User: What is the starting design, and how does it sit on its target?

The target is a Rib/alpha-like domain-containing protein from Staphylococcus simulans, possibly just one domain of it: MKYDPKAGEITKHFGEKATPDEVKSKVTVPGYPENSQPYTVTVDEAKIPDGQTPGEVEVPATVTYPDKTTDVVNVKVTTGPKDSDTYEPTTGEIKKHTVHLQLKKK

The starting binder is a nanobody: QVQLVESGGGLVRTGGSLRLSCAASGSSITDYIVKWYRQAPGLQREWIATIFPGAQRDYASSVEGRFTGSRENEETVYLYLNNLEPEDTAVYYCEVFDPDRGRTYWGQGTQVTVSS

Modelled complex:
Amino acid sequence: MKYDPKAGEITKHFGEKATPDEVKSKVTVPGYPENSQPYTVTVDEAKIPDGQTPGEVEVPATVTYPDKTTDVVNVKVTTGPKDSDTYEPTTGEIKKHTVHLQLKKK
Amino acid sequence: QVQLVESGGGLVRTGGSLRLSCAASGSSITDYIVKWYRQAPGLQREWIATIFPGAQRDYASSVEGRFTGSRENEETVYLYLNNLEPEDTAVYYCEVFDPDRGRTYWGQGTQVTVSS
Repeated sequence: MKYDPKAGEITKHFGEKATPDEVKSKVTVPGYPENSQPYTVTVDEAKIPDGQTPGEVEVPATVTYPDKTTDVVNVKVTTGPKDSDTYEPTTGEIKKHTVHLQLKKK
Repeated sequence: QVQLVESGGGLVRTGGSLRLSCAASGSSITDYIVKWYRQAPGLQREWIATIFPGAQRDYASSVEGRFTGSRENEETVYLYLNNLEPEDTAVYYCEVFDPDRGRTYWGQGTQVTVSS
């Protein structure tokens, strides 16, 4: 293969599901010229998490080039924790930096 | 907030060409998904193209080979309309989606009219 596709990642809040287009948008092909014939990407939609299980899942995505050859990469899709699992009740302290990092993806 | 303006529509004869633009002033949309739709009078809005980041593009069969999406700068996506036919007469809209924030933005549309 002339090209080496790369996969980014997606982080979703608990209860949110990524769309196939969101997953496709995280696949890049460094060095592929924008003025040439485009490539397409298909994703294994059955592998996209439904948002009900915190954690990361790899979603296979297939890049198809104009000459019909393919590459496969995996897009990491992370579902954030439930609110009940995010906060630890404490006397006199509410602000933890980890909680705020998890909320920034919305 | 992203503000989108479609432009480039107009009156053109059959066989002619136009370049539509979808401009997000003051915001980079290089990482966003841009879709083009069109709506003729009395019809439902029709998806015609998706322009992903980079070189990934999808087209509806009705326009494939005639319409080409392009990313030429960070704020603007273009749709080149070639070999236009009267059936292409419609208001053309862009939808911009930020996949990291889950936010969708729409423009107000630009009219394309193709005369015989």

Model: Every structure and binding outcome here is computed, not measured. Numbering runs sequentially along each chain, with no antibody scheme.

The binder's CDR1 meets a target helix, with I33 against D21 and S25, and K35 forming a salt bridge to D21. In CDR2, F52 covers the target's D21, K24 and S25, and P53 rests on S25. The binder's A55, Q56 and R57 reach a neighbouring loop and strand, around Y32, P38, Y39 and V41. In CDR3, F97 lies against the target's E22, and D100 pairs with its K26.

Each round tests a swap on the incumbent, the best design so far.

User: Would G102->S be a gain or a loss for binding?

Model: A predicted gain, so it joins the incumbent. This CDR3 glycine has no steady target contact, while serine brushes the target's K12 and E22. Elsewhere, the binder's R57 gains a hydrogen bond to the backbone of target E34, and its R71 backbone gains one to target N35. Serine may restrain the loop and help the whole binder settle.

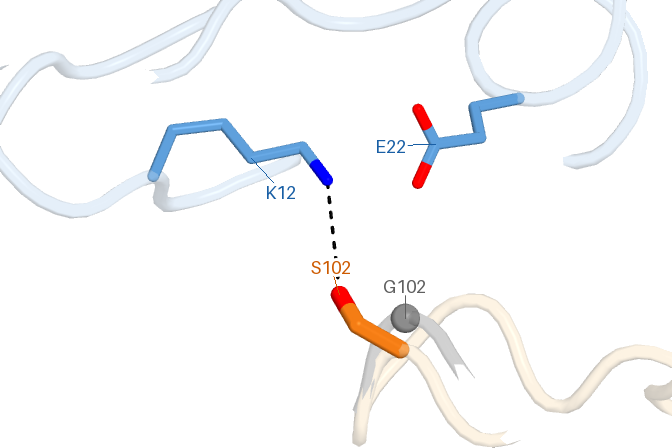
G102->S near the target's K12 and E22, with the old side chain gray, the new one orange and target residues blue. In every panel, a dashed line is a polar contact in that particular model; only those that persist from model to model count as bonds in the text.

User: Is the G54->K version a better binder than the incumbent?

Model: No, it is predicted to be poorer. Glycine in CDR2 only grazes the target's E34. Lysine lies against that residue and forms a salt bridge, but the binder's R71 loses its contact with E34. An exposed charge pair may not repay the cost of fitting a side chain here.

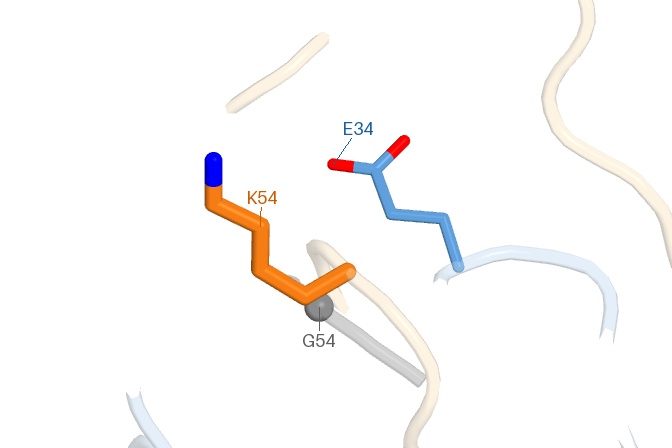
G54->K beside the target's E34.

User: How does P53->A change binding?

Model: It leaves predicted binding about as is, and proline stays. In this incumbent, the CDR2 proline lightly touches the target's S25 and Y39, while alanine makes no steady contact. The binder's R57 gains a backbone-to-backbone hydrogen bond with target Y39 as its R71 leaves target E34, changes that may roughly cancel.

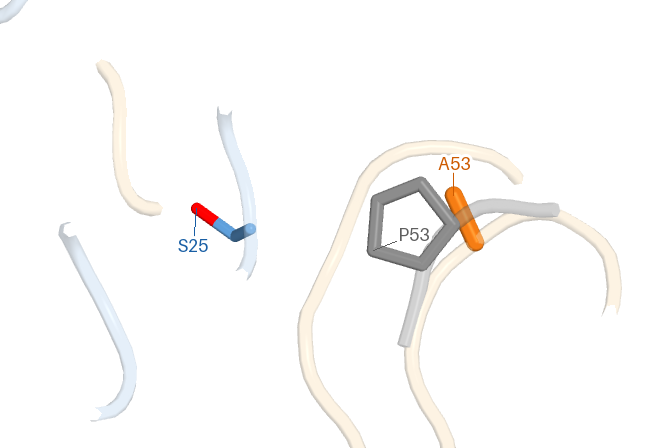
P53->A beside the target's S25.

User: Does R57->E reduce binding?

Model: Yes, the predicted drop is large. This CDR2 arginine hydrogen-bonds to the backbone of the target's E34 and rests on its P38. With glutamate, the binder cannot be placed reliably, so its contacts are unknown. A negative charge near the acidic E34 is a plausible cause.

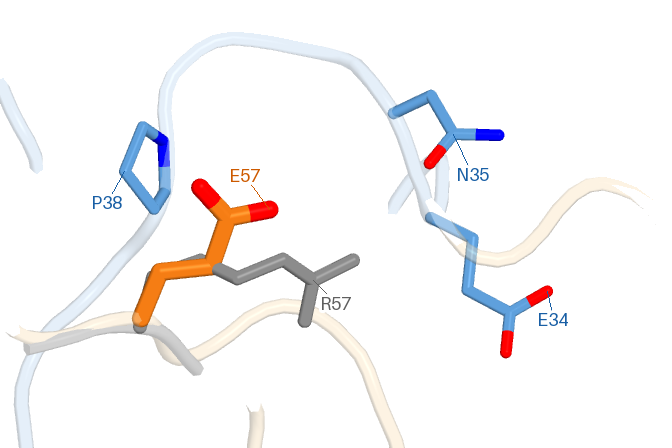
R57->E laid onto the earlier design's pose, with the target's E34, N35 and P38.

User: Is binding worse or better with G54->P?

Model: Much worse, by prediction. Glycine skims the target's E34, whereas the proline variant has no trustworthy placement. Proline restricts the backbone and removes its amide hydrogen, so it may be incompatible with the shape CDR2 needs.

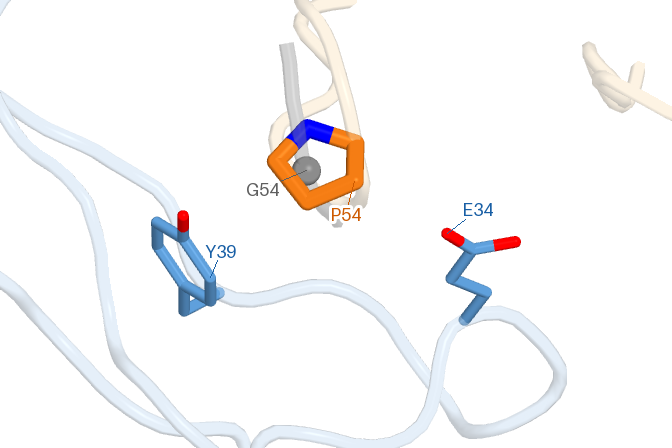
G54->P with the target's E34 and Y39.

User: Does the G54->H variant bind more tightly or more loosely than the incumbent?

Model: More loosely, as modelled. Histidine trades glycine's faint contact with the target's E34 for a place against its T28. The binder's R57 gains a salt bridge to E34, but its framework S70 loses a hydrogen bond to target N35. The ring may nudge the neighbouring contacts out of position.

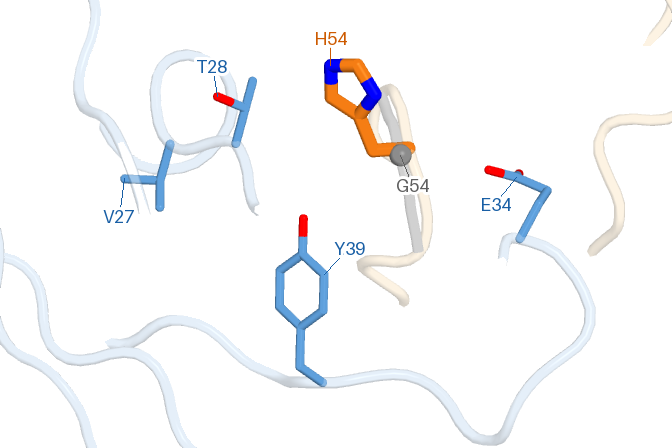
G54->H among the target's V27, T28, E34 and Y39.

User: Would A55->G be a gain or a loss?

Model: A predicted loss. This CDR2 alanine nestles among the target's Y32, E34 and Y39. Glycine gives that up and makes a backbone-to-backbone hydrogen bond with Y39. The methyl group probably fills a small space between the tyrosines, and removing it may also loosen the loop.

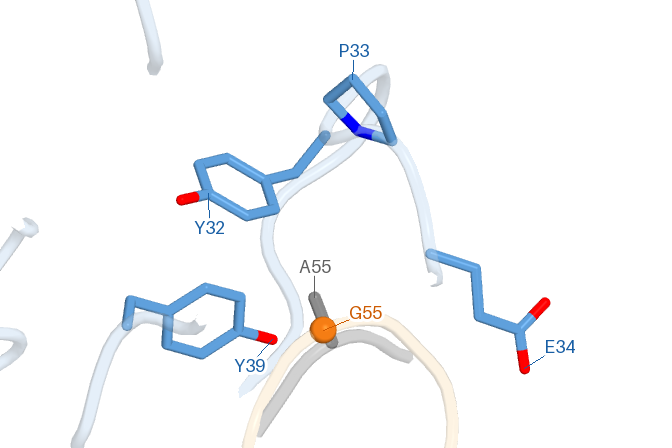
A55->G with the target's Y32, P33, E34 and Y39.

User: Is the G54->L version a better binder?

Model: No, it is predicted to be far poorer. Leucine leans on the target's T28, where glycine just grazes E34. The binder loses the hydrogen bonds from R57 to the target's E34 backbone and from S70 to its N35, along with R71's contact with E34. Charged, aromatic, cyclic and aliphatic replacements all fare worse, suggesting that this position needs glycine's small size or backbone freedom.

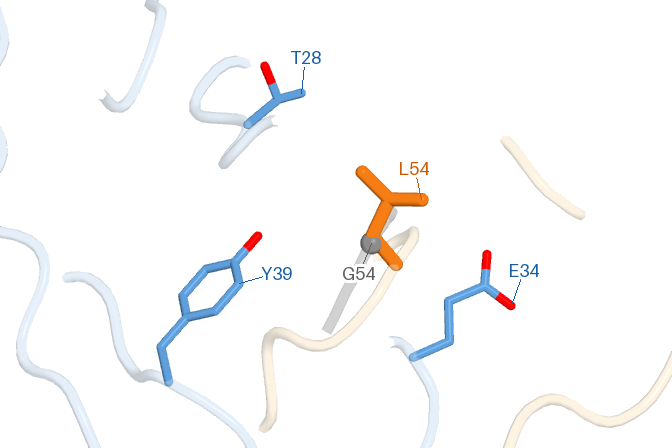
G54->L with the target's T28, E34 and Y39.

User: What does D100->P do to binding?

Model: It erodes predicted binding. The CDR3 aspartate forms a salt bridge with the target's K26, while proline has no lasting contact. The binder's R57 gains a backbone-to-backbone hydrogen bond with target Y39, but that apparently does not make up for the missing charge pair.

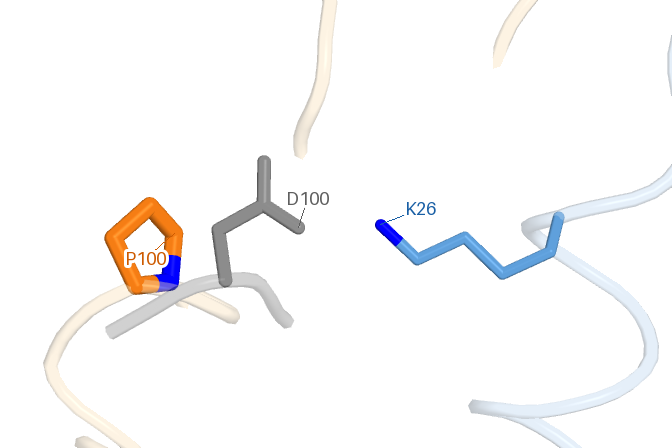
D100->P beside the target's K26.

User: Does P53->T reduce binding?

Model: Yes, sharply, in the prediction. Proline's light touch on the target's S25 and Y39 disappears. The binder's K35 now presses against target D21, but R57 and S70 lose their hydrogen bonds to the target's E34 backbone and N35, and R71 leaves E34. Since alanine is tolerated in this same incumbent, threonine's branched side chain may be disturbing the loop.

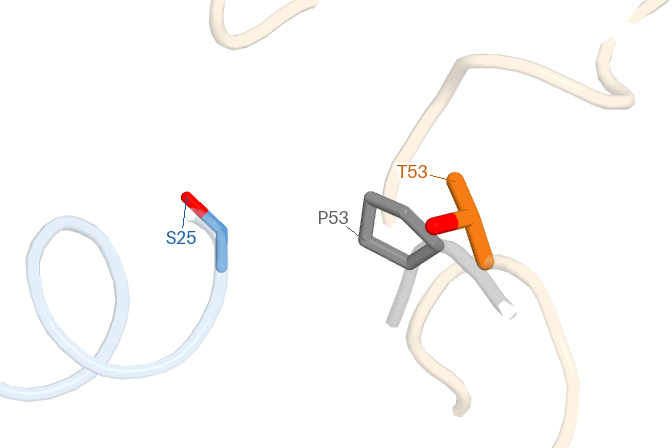
P53->T beside the target's S25.

User: Is binding worse or better with Q56->N?

Model: Much better, by prediction, and N56 joins S102 in the incumbent. The CDR2 glutamine hydrogen-bonds to the backbone of the target's K24 and lies against Y39 and V41. Asparagine, one methylene shorter, drops that bond and lies along Y39, T40 and V41, while the binder's A55 backbone gains a hydrogen bond to Y39. The shorter side chain probably lets CDR2 fit the target strand more closely.

Elsewhere, the binder's D58 loses both a salt bridge with target K24 and an unfavorable approach to target D21, and its R71 leaves target E34.

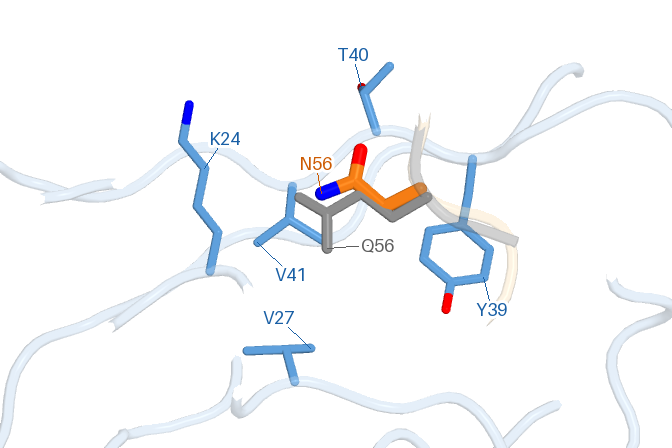
Q56->N with the target's K24, V27, Y39, T40 and V41.

User: Does the D100->G variant bind more tightly or more loosely than this incumbent?

Model: It is expected to bind more loosely. The salt bridge to the target's K26 goes, and glycine makes no steady contact, although the binder's S102 gains a hydrogen bond to target K12. Rigid proline and flexible glycine both lose ground, which points to the missing carboxylate.

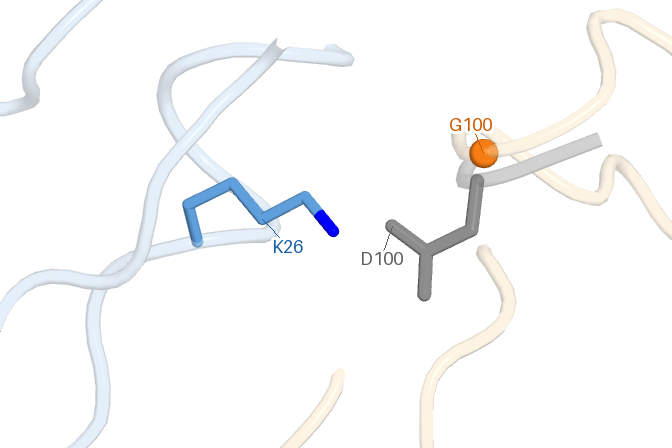
D100->G beside the target's K26.

User: Would P53->A be a gain or a loss now that N56 is present?

Model: A large predicted loss. Proline now sits against the target's S25, whereas alanine only skims Y39. The binder's S102 gains a hydrogen bond to target K12, but the A55 backbone loses its bond to target Y39. The fit that comes with N56 seems to depend on proline, so a swap that is neutral in one design can be costly in the next.

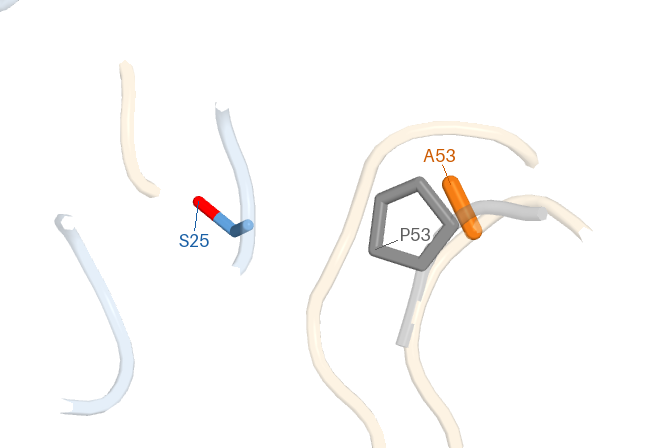
P53->A in the N56 design, beside the target's S25.

User: Is the D100->W version a better binder?

Model: No, it is predicted to be much poorer. Tryptophan merely brushes the target's K26, where aspartate makes a salt bridge. Aromatic rings can associate with lysine, but here the bulk seems to be no substitute for an opposite charge.

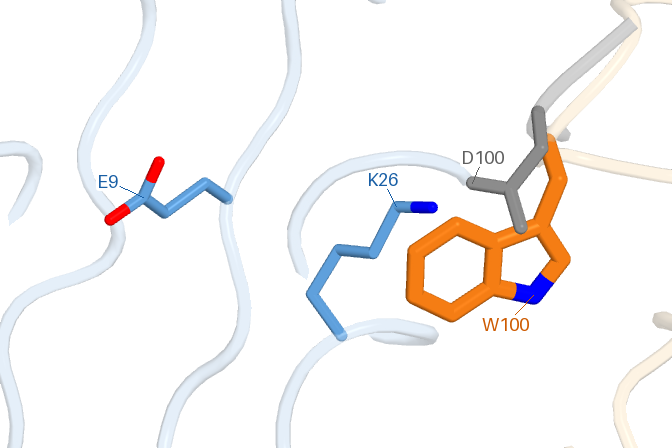
D100->W with the target's E9 and K26.

User: How does P99->K change binding?

Model: It severely erodes predicted binding. This CDR3 proline lightly touches the target's E22 and S25. Lysine instead grazes the target's K26, and the binder's D100 loses its salt bridge there. Repulsion between the lysines, or loss of proline's hold on the loop, could explain it.

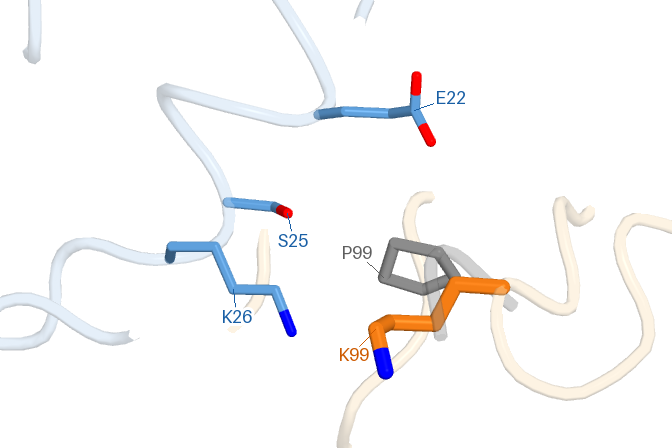
P99->K with the target's E22, S25 and K26.

User: Does P53->W reduce binding?

Model: Yes, the modelled reduction is large. Tryptophan rests on the target's S25 as proline does, but other contacts give way: binder I33 with target D21, binder N56 with target T40, and the A55 backbone hydrogen bond to target Y39. With smaller, branched and bulky replacements all failing to help, proline's value probably lies in shaping CDR2.

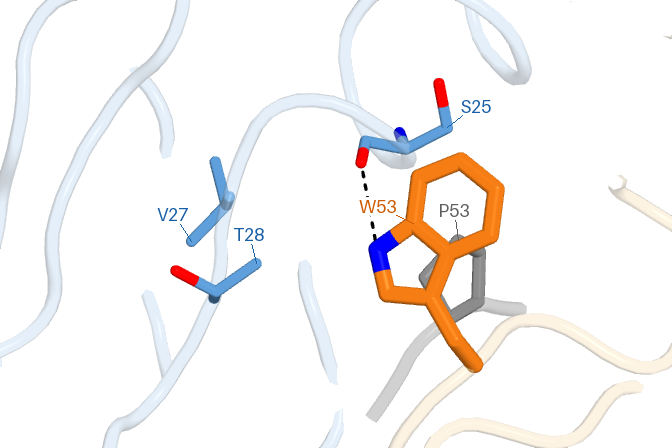
P53->W with the target's S25, V27 and T28.

User: Is binding worse or better with F97->G?

Model: Far worse, as computed. The CDR3 ring lies against the target's E22, and glycine leaves no steady contact. The binder's P99 moves against target E22 and S25, and its D58 regains the salt bridge to target K24, but D100 loses its own to target K26. The ring may both cover E22 and support the loop.

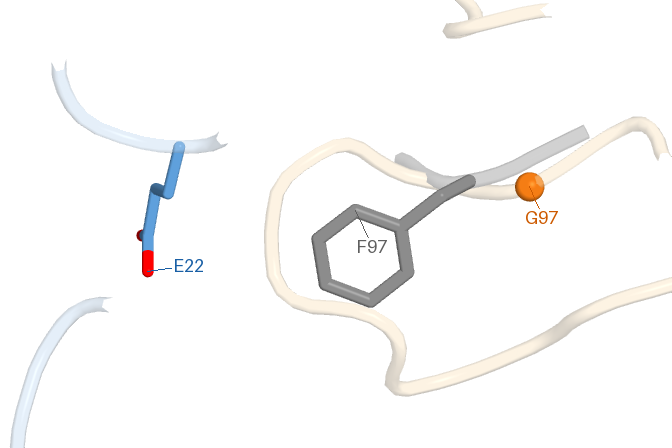
F97->G beside the target's E22.

User: Does the I33->N variant bind more tightly or more loosely?

Model: Much more loosely, in the prediction. The CDR1 isoleucine fits against the target's D21 and S25. Asparagine hydrogen-bonds to the D21 backbone, but the pose shifts, and the binder's F52, R57 and F97 lose contact with the target's S25, P38 and E22, respectively. Isoleucine's nonpolar bulk likely seats the binder on the helix.

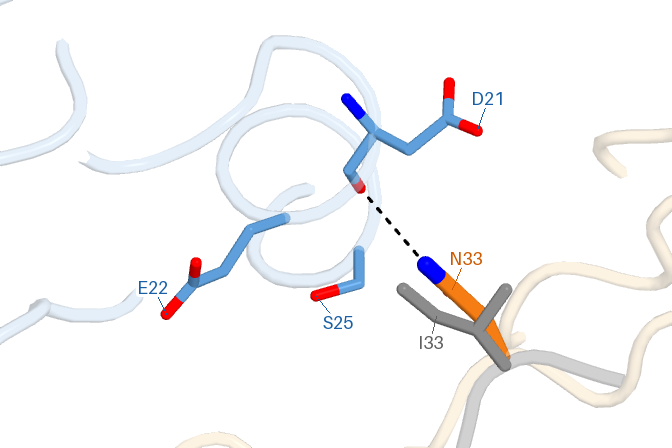
I33->N with the target's D21, E22 and S25.

User: Would F97->H be a gain or a loss?

Model: A predicted gain, and it is carried forward. Histidine keeps a ring against the target's E22 and adds a hydrogen bond that phenylalanine cannot make. The binder's I33 and P99 also settle against E22, and the P99 backbone hydrogen-bonds to target K12. A polar ring seems to suit this acidic neighbour.

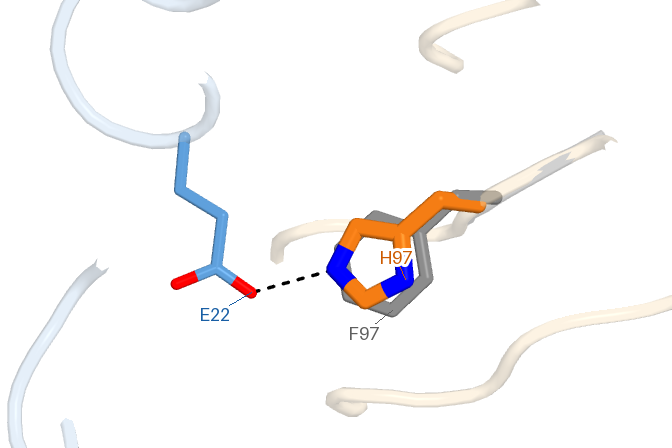
F97->H beside the target's E22.

User: Which design is best overall?

Model: The one carrying Q56->N/F97->H/G102->S, which has a confidently modelled interface and is predicted to bind far better than the start.

Its sequence is: QVQLVESGGGLVRTGGSLRLSCAASGSSITDYIVKWYRQAPGLQREWIATIFPGANRDYASSVEGRFTGSRENEETVYLYLNNLEPEDTAVYYCEVHDPDRSRTYWGQGTQVTVSS

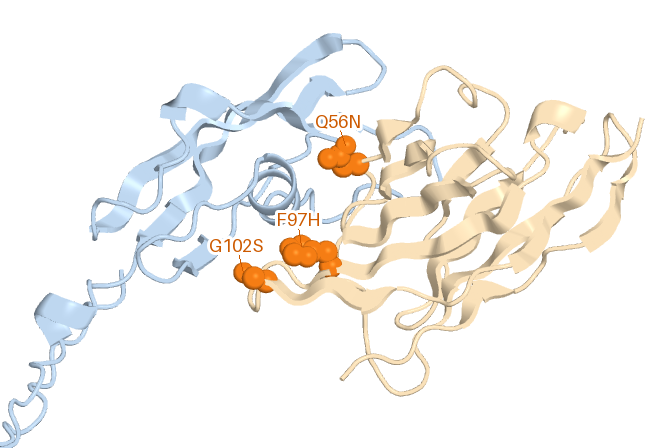
The final complex, with the target pale blue, the binder pale orange and side chains that differ from the start as orange spheres.

User: What does this target want from a binder?

Model: The predictions favor a close fit to both its helix and the adjacent loop and strand. At the helix, they favor nonpolar I33, a hydrogen-bonding ring at binder position 97 for target E22, and acidic D100 for target K26. The binder's K35 and F52 also contact the helix, though neither is tested by a swap. P99 and S102 add hydrogen bonds to target K12 in the final model.

In CDR2, they favor proline at 53, glycine at 54, alanine's methyl at 55, and the short amide of N56, which in the final model hydrogen-bonds to the backbone of target V41. The binder's R57, with framework S70 and R71, holds the target loop around E34 and N35.

They disfavor side chains at 54, a negative charge at 57, lysine at 99, asparagine at 33, and stripping away the side chains at 55, 97 or 100. A new salt bridge or hydrogen bond tends not to improve predicted binding when it disturbs the fit around it.